Mutating a nanobody against a YCII-related protein

The target is a YCII-related domain-containing protein from Acidobacteriaceae. Its binding site is a helical surface that mixes hydrophobic and charged side chains. The binder is a nanobody, numbered sequentially along its chain rather than by an antibody scheme. All structures here are computed, not measured, so read every effect on binding as a prediction.

Target sequence: MKHYAMIFYPTRTLTPEEIQQRKVEIAVWVKQVQEMGVSLDPRGFGQPTANLSARGGEIVSQENSGGPTFSNIVFFDSSSEDQAMHIAKTHPGLRYGVTLVMREWTSPLETPAAP

Starting nanobody: QVQLVESGGGLVQAGGSLRLSCAASGNISKNSITGWYRQTPGSQRELVATIFYVRGRGAGNTNYVDSVKGRFTISGDNAKNTVYLQMSSLKPEDTAVYYCNLITYKREENEVGGYWGQGTQVTVSS

The predicted pose of the binder on its target:
């Protein structure tokens, strides 16, 4: 069983009709994923709380106004890379101006210590 | 409510072809996914191909797992409420029970329904 994260980057504004139609398509897609025996764990994101970096040895807080940001992350586990890829490739957002990045993740703090 | 009947399975030589059919018995909304799955004894049911019909779009959006891409084609006939899986260049490893799954949006209830057929055996001899 491997852990996956799907990260969604919107690339355009949708019309109200597109938003409503996407909801319908996502509901159908969610049911298909459930029929595969996969549980989805979606997280939506609001406005940034902080954008912190180091400049010249100082920690600065700055507004990120220059690039695309992700809108949400969906976590899920799958026993099969082929299954995980299918889940991502069929996500309706791909028809609605979304770039989807999928990554496997692990918890490095829970990794057993090396000898 | 919706019943699915698969047909078209059977025994075929390696390199041969079969066409599976999945006929639905009721009204199906245009927002639906039909998927073909397959299962061998002792394994989990695995997805093979899908077709996703979107309201206001003519052709369905198809997707395939890598092992069948280029050999299998999923298509639909909306007038007959039927989805097909055309299988070509069949290999012994394609031997399985094939199941049809329909997921459809029920507009009046604002709910999604899911339905399975009983399966059809495909056997590919070497």
């Amino acid at each position: 069983m491997k852990h996956y994260a799907m990260i969604f980057y919107p690339t355009r504004t949708l019309t109200p009709e597109e938003i409503q139609q996407r909801k319908v398509e996502i509901a159908v897609w969610v049911k298909q994923v459930q029929e595969m025996g996969v549980s989805l764990d979606p997280r939506g994101f609001g406005q940034p709380t902080a954008n912190l970096s180091a400049r010249g040895g100082e920690i600065v807080s700055q507004e990120n106004s220059g690039g695309p940001t992700f809108s949400n992350i969906v976590f899920f586990d799958s026993s099969s890379e082929d299954q995980a890829m299918h889940i991502a490739k069929t996500h309706p957002g791909l028809r609605y101006g979304v770039t989807l990045v999928m990554r496997e993740w692990t918890s490095p703090l829970e990794t057993p210590a090396a000898p | 409510q919706v019943q699915l009947v698969e047909s078209g399975g059977g025994l075929v030589q390696a390199g041969g072809s079969l066409r599976l059919s999945c006929a639905a018995s009721g009204n199906i909304s245009k927002n639906s996914i039909t998927g073909w799955y397959r299962q061998t004894p002792g394994s989990q049911r695995e997805l093979v191909a899908t077709i996703f019909y979107v309201r206001g779009r003519g052709a369905g959006n198809t997707n395939y797992v890598d092992s069948v891409k280029g050999r299998f084609t999923i298509s639909g006939d909306n007038a007959k409420n039927t989805v097909y899986l055309q299988m070509s260049s069949l290999k012994p490893e394609d031997t399985a029970v094939y199941y049809c799954n329909l997921i459809t949006y029920k507009r009046e209830e604002n709910e999604v329904g899911g339905y399975w057929g009983q399966g059809t055996q495909v056997t590919v001899s070497s």

The first candidate combines F52L in CDR2 with R55L, N101Q and G114F. After these mutations, the binder is predicted to hold the target far more loosely than the starting design does. Its Phe52 originally rests against the target's Glu25, Val28 and Arg95, while the other mutated positions only graze the surface. No reliable complex emerges, so no single mutation can be blamed.

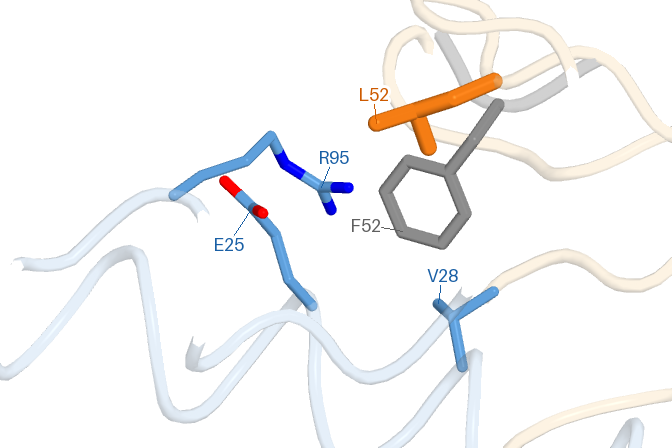
F52L near the target's Glu25, Val28 and Arg95, with the variant overlaid on the earlier pose, the old side chain in gray, the new one in orange and target residues in blue. Each close-up shows one of several predicted models, with close polar atoms joined by dashes; the text follows the consensus of the predictions, so the two can differ.

Next come I33K, T50S, N101S and I103M. The predicted verdict is greatly reduced binding. The binder's Ile33 in CDR1 and Ile103 in CDR3 both cover the target's Val28 and Gln32, but the variant has no dependable pose. A charged lysine beside that valine could be costly, though its effect is not isolated.

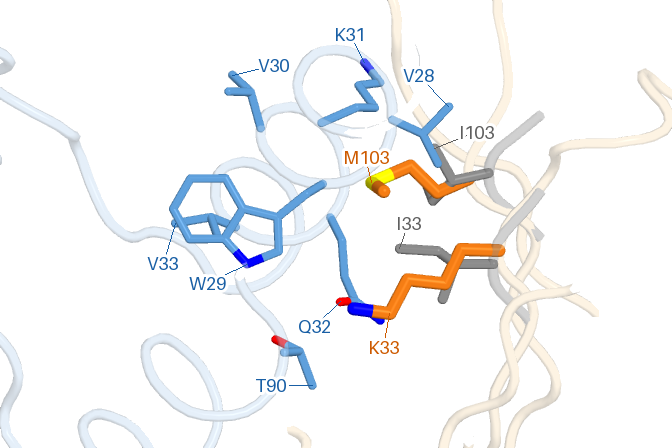
I103M and I33K overlaid on the earlier pose, near the target's Val28, Lys31 and Gln32.

The R55Y variant is expected to bind worse. The binder's Arg55 in CDR2 brushes the target's Gln21, whereas tyrosine finds no lasting partner. So faint a contact does not readily explain the drop.

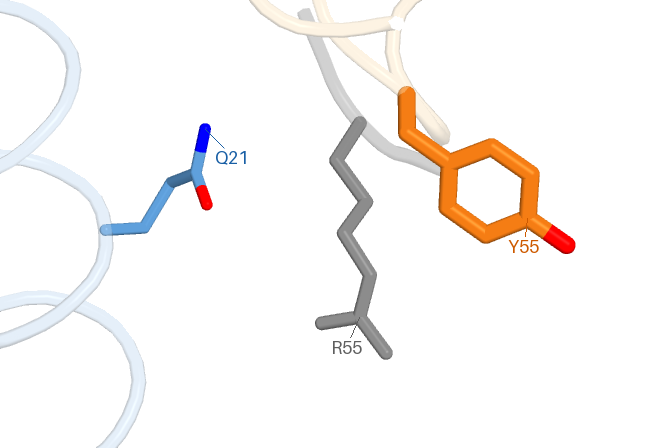
R55Y beside the target's Gln21.

The modeled complex suggests that T50I loosens binding. The binder's Thr50 in CDR2 lies against the target's His86. Isoleucine keeps that contact and reaches the target's Thr90, but the binder's Phe52 loses touch with the target's Glu25 and Val28. The larger side chain may gain locally at its neighbor's expense.

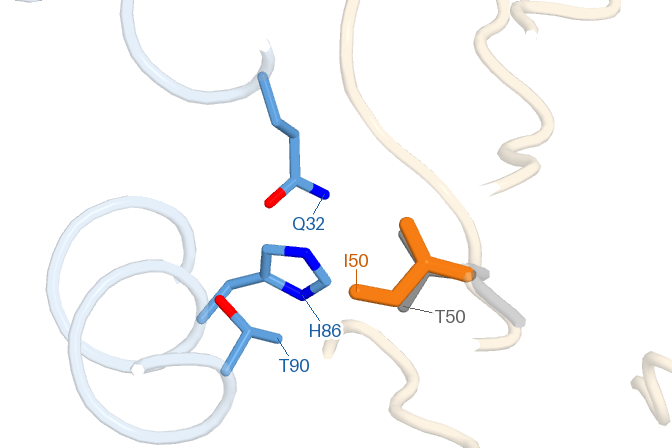
T50I with the target's Gln32, His86 and Thr90.

Here's what S32R, I33E, F52R and Y105F do in the prediction: they lower affinity sharply. No credible pose is found. The binder's Ile33 and Phe52, which both cover the target's Val28, become charged, and residue 52 would bring a positive charge toward the target's Arg95. Either could hurt, but the effects cannot be separated.

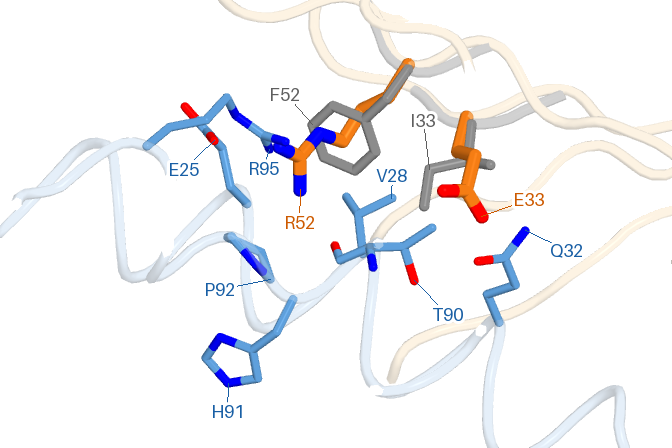
F52R and I33E overlaid on the earlier pose, near the target's Glu25, Val28, Gln32 and Arg95.

After F52L alone, the binder is predicted to hold on about as tightly as the best design so far, which is still the starting one. Leucine gives up the ring's contacts with the target's Glu25 and Val28 and only skims Arg95. Meanwhile the binder's framework Tyr37 meets the target's Met36, perhaps compensating. Evidently F52L by itself does not account for the first candidate's result.

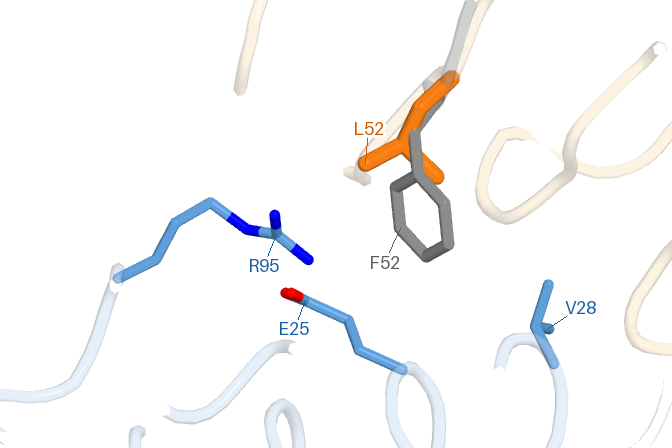
F52L with the target's Glu25, Val28 and Arg95.

The computed verdict on G114S is improved binding. The binder's Gly114 in CDR3 hardly reaches the target's Lys31, while serine sits against it and hydrogen bonds to the target's Glu35. A small hydroxyl group suits a carboxylate partner, which plausibly explains the gain. Elsewhere, the binder's Tyr37 picks up the target's Met36, and the binder's Asn63 lets go of the target's His86 and Lys89. G114S is carried forward in the best design so far.

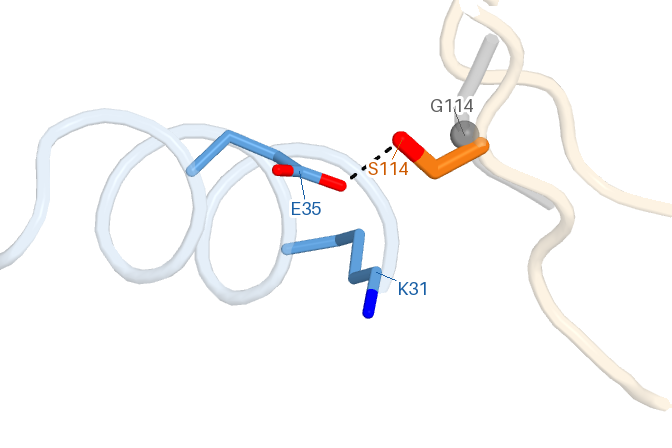
G114S with the target's Lys31 and Glu35.

The variant with I33W, F52Y, R57K and V112A is expected to bind worse than the best design so far. The binder's Trp33 hydrogen bonds to the target's Gln32 but leaves Val28, and its shortened Ala112 in CDR3 no longer reaches the target's Ala27. Its Tyr52 keeps phenylalanine's partners, and its Lys57 avoids the old arginine's closeness to the target's like-charged Arg95. Lost hydrophobic packing may outweigh the benefits, although other contacts shift too.

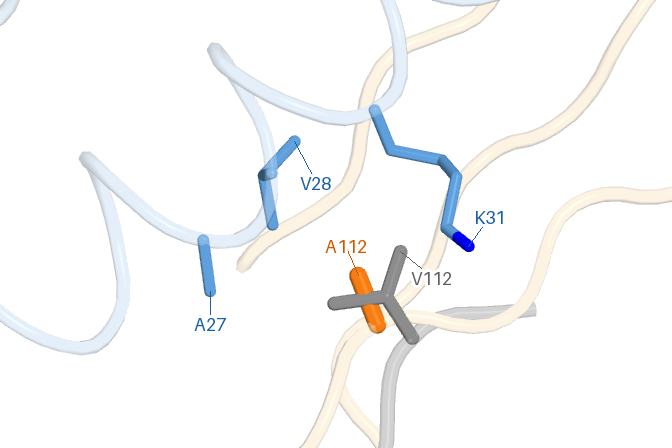
V112A with the target's Ala27, Val28 and Lys31.

Modeling suggests that F52W leaves binding about the same. Tryptophan retains the target's Glu25 and Val28 and trades Arg95 for Trp29, Thr90 and Pro92. Together with F52L, this suggests that the position accepts hydrophobic side chains of quite different sizes, and that broader contact need not help. The mutation is not kept here.

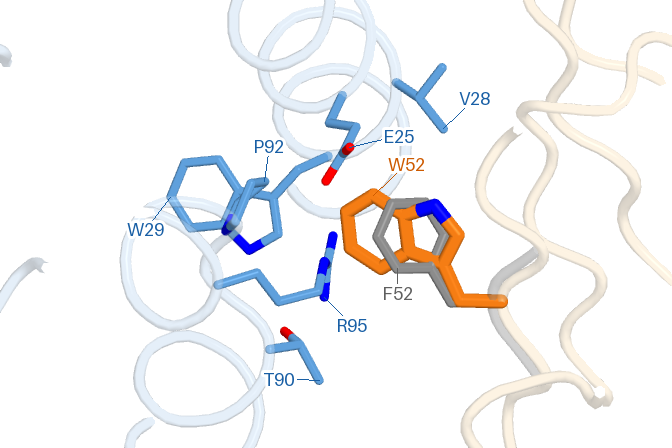
F52W with the target's Glu25, Val28, Trp29, Thr90, Pro92 and Arg95.

Here's the predicted effect of N31V, V54L, G56Y and I103A: affinity falls steeply. The nanobody adopts a different pose, with its Val31 on the target's Gln20 and Gln21, its Leu54 on Gln21 and its Tyr56 on Glu17. Valine cannot make the side-chain hydrogen bond that the binder's Asn31 offers the target's Gln21. The binder's Ala103 only grazes the target's Val24 and Val28, where isoleucine lay across Val28, Lys31 and Gln32. The fresh contacts apparently fail to replace the old ones.

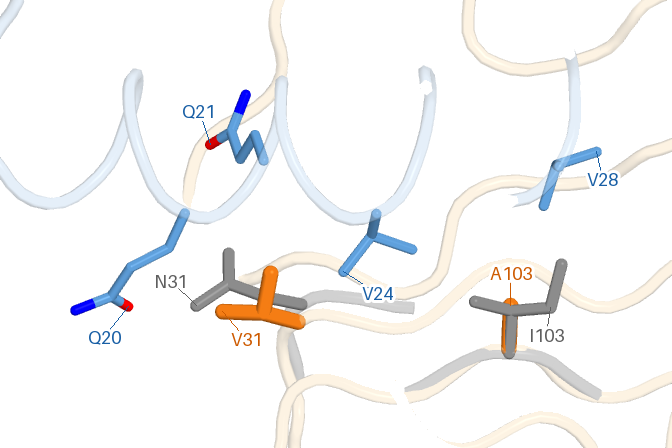
N31V and I103A with the target's Gln20, Gln21, Val24 and Val28, the old binder overlaid on the new pose.

After I103A alone, the binder is predicted to grip far more loosely than the best design so far. No trustworthy pose remains. Alanine's methyl group is probably too short to cover the target's Val28 and the hydrocarbon parts of Lys31 and Gln32, as isoleucine does. This marks the binder's Ile103 as a likely anchor, whose loss could suffice to explain the previous result.

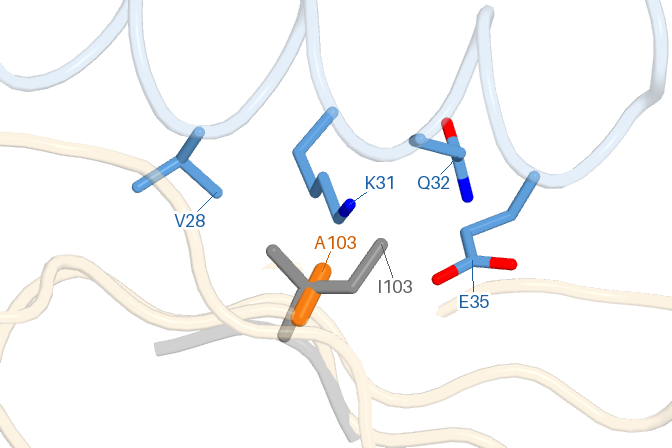
I103A overlaid on the earlier pose, near the target's Val28, Lys31, Gln32 and Glu35.

For I33M, T34V, F52W and V54L together, the computed verdict is improved binding. The binder's Trp52 spreads over the target's Glu25, Val28, Trp29, Pro92 and Arg95. Its Leu54 keeps valine's contact with the target's Glu25 and extends to Arg95, whose long side chain offers hydrocarbon to lean on. Its Met33 holds the target's Gln32 but not Val28, and its residue 34 has no steady partner before or after. F52W alone made little difference, so the gain presumably needs one or more of the others. All four join G114S in the best design so far.

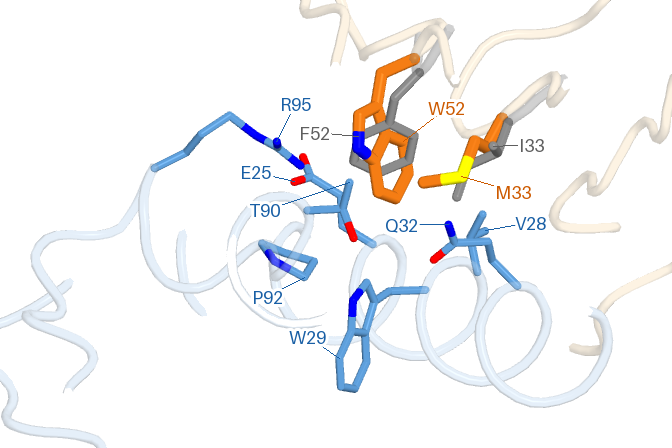
F52W and I33M with target residues including Glu25, Val28, Trp29, Gln32, Pro92 and Arg95.

On this new background, the I103A variant is expected to bind far worse. The pose changes, and alanine merely brushes the target's Val24 and Val28 in place of isoleucine's hold on Val28, Lys31 and Gln32. The larger CDR2 side chains do not appear to make up for the loss.

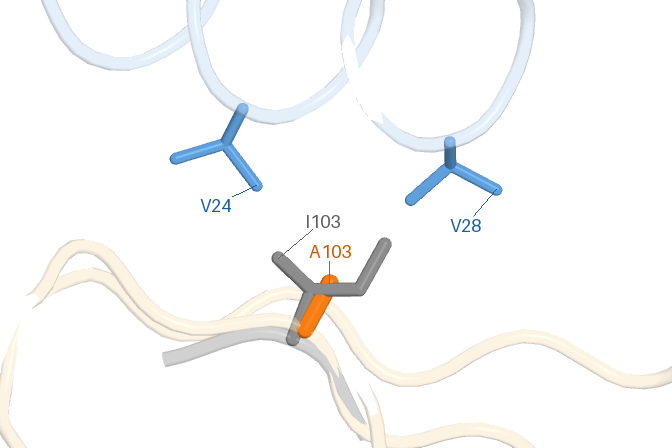
I103A with the target's Val24 and Val28, the old binder overlaid on the new pose.

The modeled complex suggests that K106N does not appreciably change binding. Neither lysine nor asparagine at this CDR3 position keeps in touch with the target, so removing the charge probably matters little to the interface. The binder keeps Lys106.

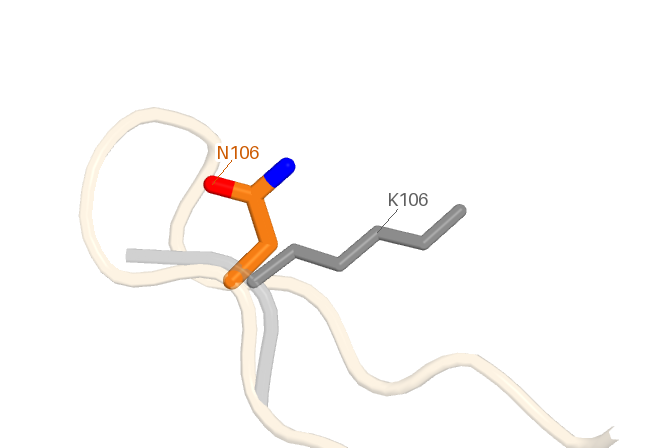
K106N, with no target residue near enough to draw.

Here's what W52Y, R55K, N101V and I103E are predicted to do: they lower affinity greatly. The complex cannot be placed with confidence. Glutamate puts a charge where the binder's Ile103 covers the target's Val28, making it a natural suspect. However, the binder's broadly packed Trp52 is replaced as well, and no mutation is isolated.

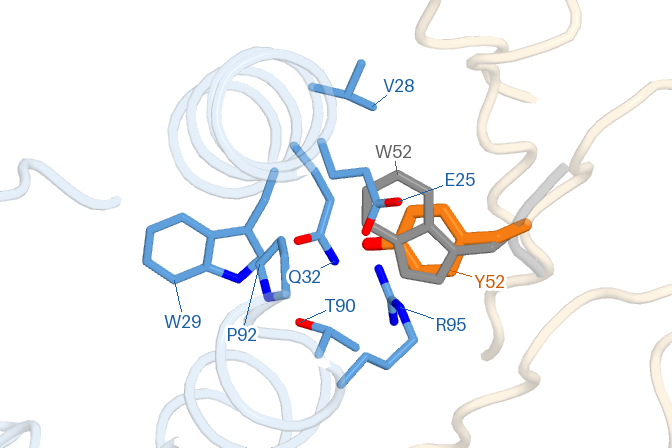
W52Y overlaid on the earlier pose, near target residues including Glu25, Val28, Trp29, Pro92 and Arg95.

After N31S, the binder is predicted to hold on more loosely than the best design so far. Serine in this CDR1 position preserves the hydrogen bond to the target's Gln21 but loses asparagine's contact with Val24. The binder's Leu54 also comes off the target's Glu25. The hydrogen bond alone seems insufficient without the packing around it.

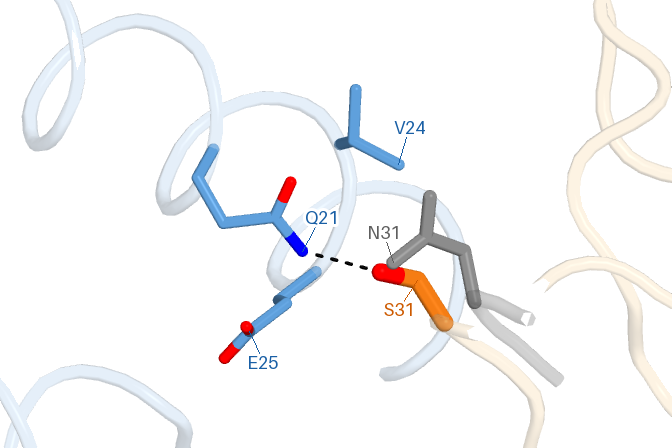
N31S with the target's Gln21, Val24 and Glu25.

The predicted verdict on N110G is essentially unchanged binding. This CDR3 position has no persistent target contact as either asparagine or glycine, so there is probably little to gain or lose. The binder keeps Asn110.

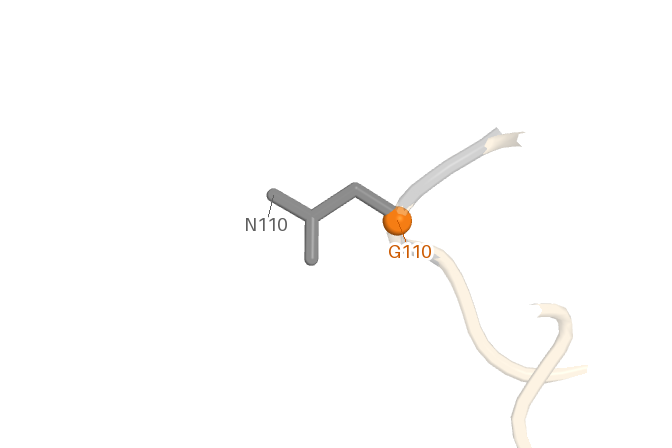
N110G, with no target residue within drawing range.

The variant with N31Y, R55K, G58E and Y105F is expected to bind worse. The binder's Tyr31 lies against the target's Gln21, Val24 and Glu25 but lacks asparagine's hydrogen bond. Its Phe105 stays on the target's Val24, while its Lys55 and Glu58 find no stable partners. Elsewhere, the binder's Met33 reaches the target's Thr90, and the binder's Asp66 presses against the target's like-charged Asp82. The missing hydrogen bond or that repulsion could be responsible.

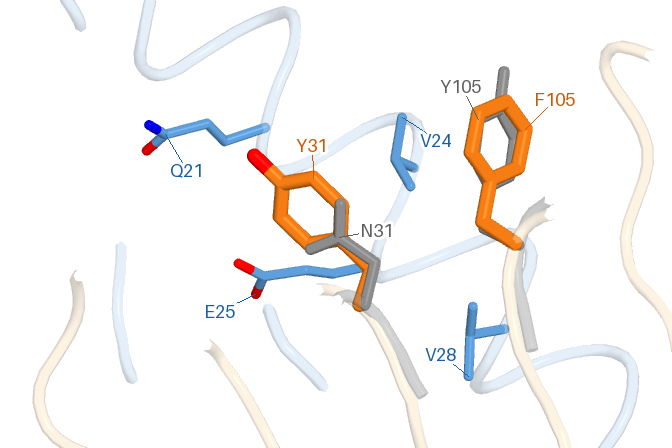
N31Y and Y105F with the target's Gln21, Val24, Glu25 and Val28.

The best design overall carries I33M, T34V, F52W, V54L and G114S. It is predicted to bind far better than the starting nanobody, with a confidently modeled interface.

Final nanobody: QVQLVESGGGLVQAGGSLRLSCAASGNISKNSMVGWYRQTPGSQRELVATIWYLRGRGAGNTNYVDSVKGRFTISGDNAKNTVYLQMSSLKPEDTAVYYCNLITYKREENEVGSYWGQGTQVTVSS

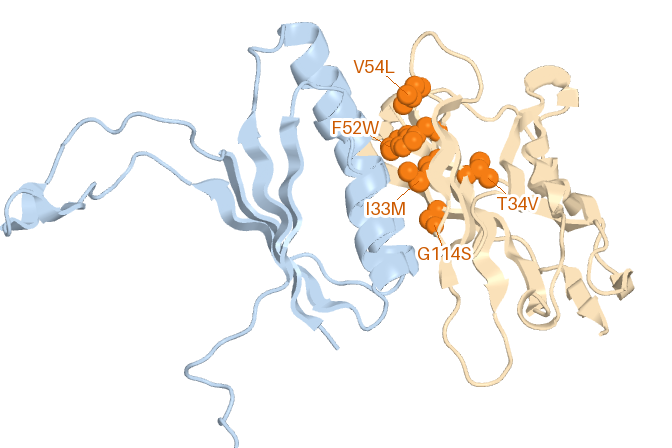
The whole final complex, with the target in pale blue, the binder in pale orange and side chains that differ from the start as orange spheres.

Above all, the predictions favor keeping the binder's Ile103, a branched hydrophobic side chain lying across the target's Val28, Lys31 and Gln32. They also favor small polar groups that both pack and hydrogen bond: the binder's Asn31 at the target's Gln21 and Val24, Ser114 at Lys31 and Glu35, and Thr50 at His86. The binder's position 52 accepts a range of hydrophobic side chains, and tryptophan is favored in company with Met33, Val34 and Leu54, a group that covers the target's Glu25, Trp29, Gln32, Pro92 and Arg95. The binder's Tyr105 and Val112 and its framework Tyr37, Leu47 and Trp116 supply further packing, though their individual worth is untested.

The predictions argue against alanine at the binder's position 103, serine at 31, isoleucine at 50 and tyrosine at 55. Charges facing the target's Val28 also look risky, although they appear only alongside other mutations. Additional contacts seem worth having only when the packing and hydrogen bonds that anchor the pose are preserved.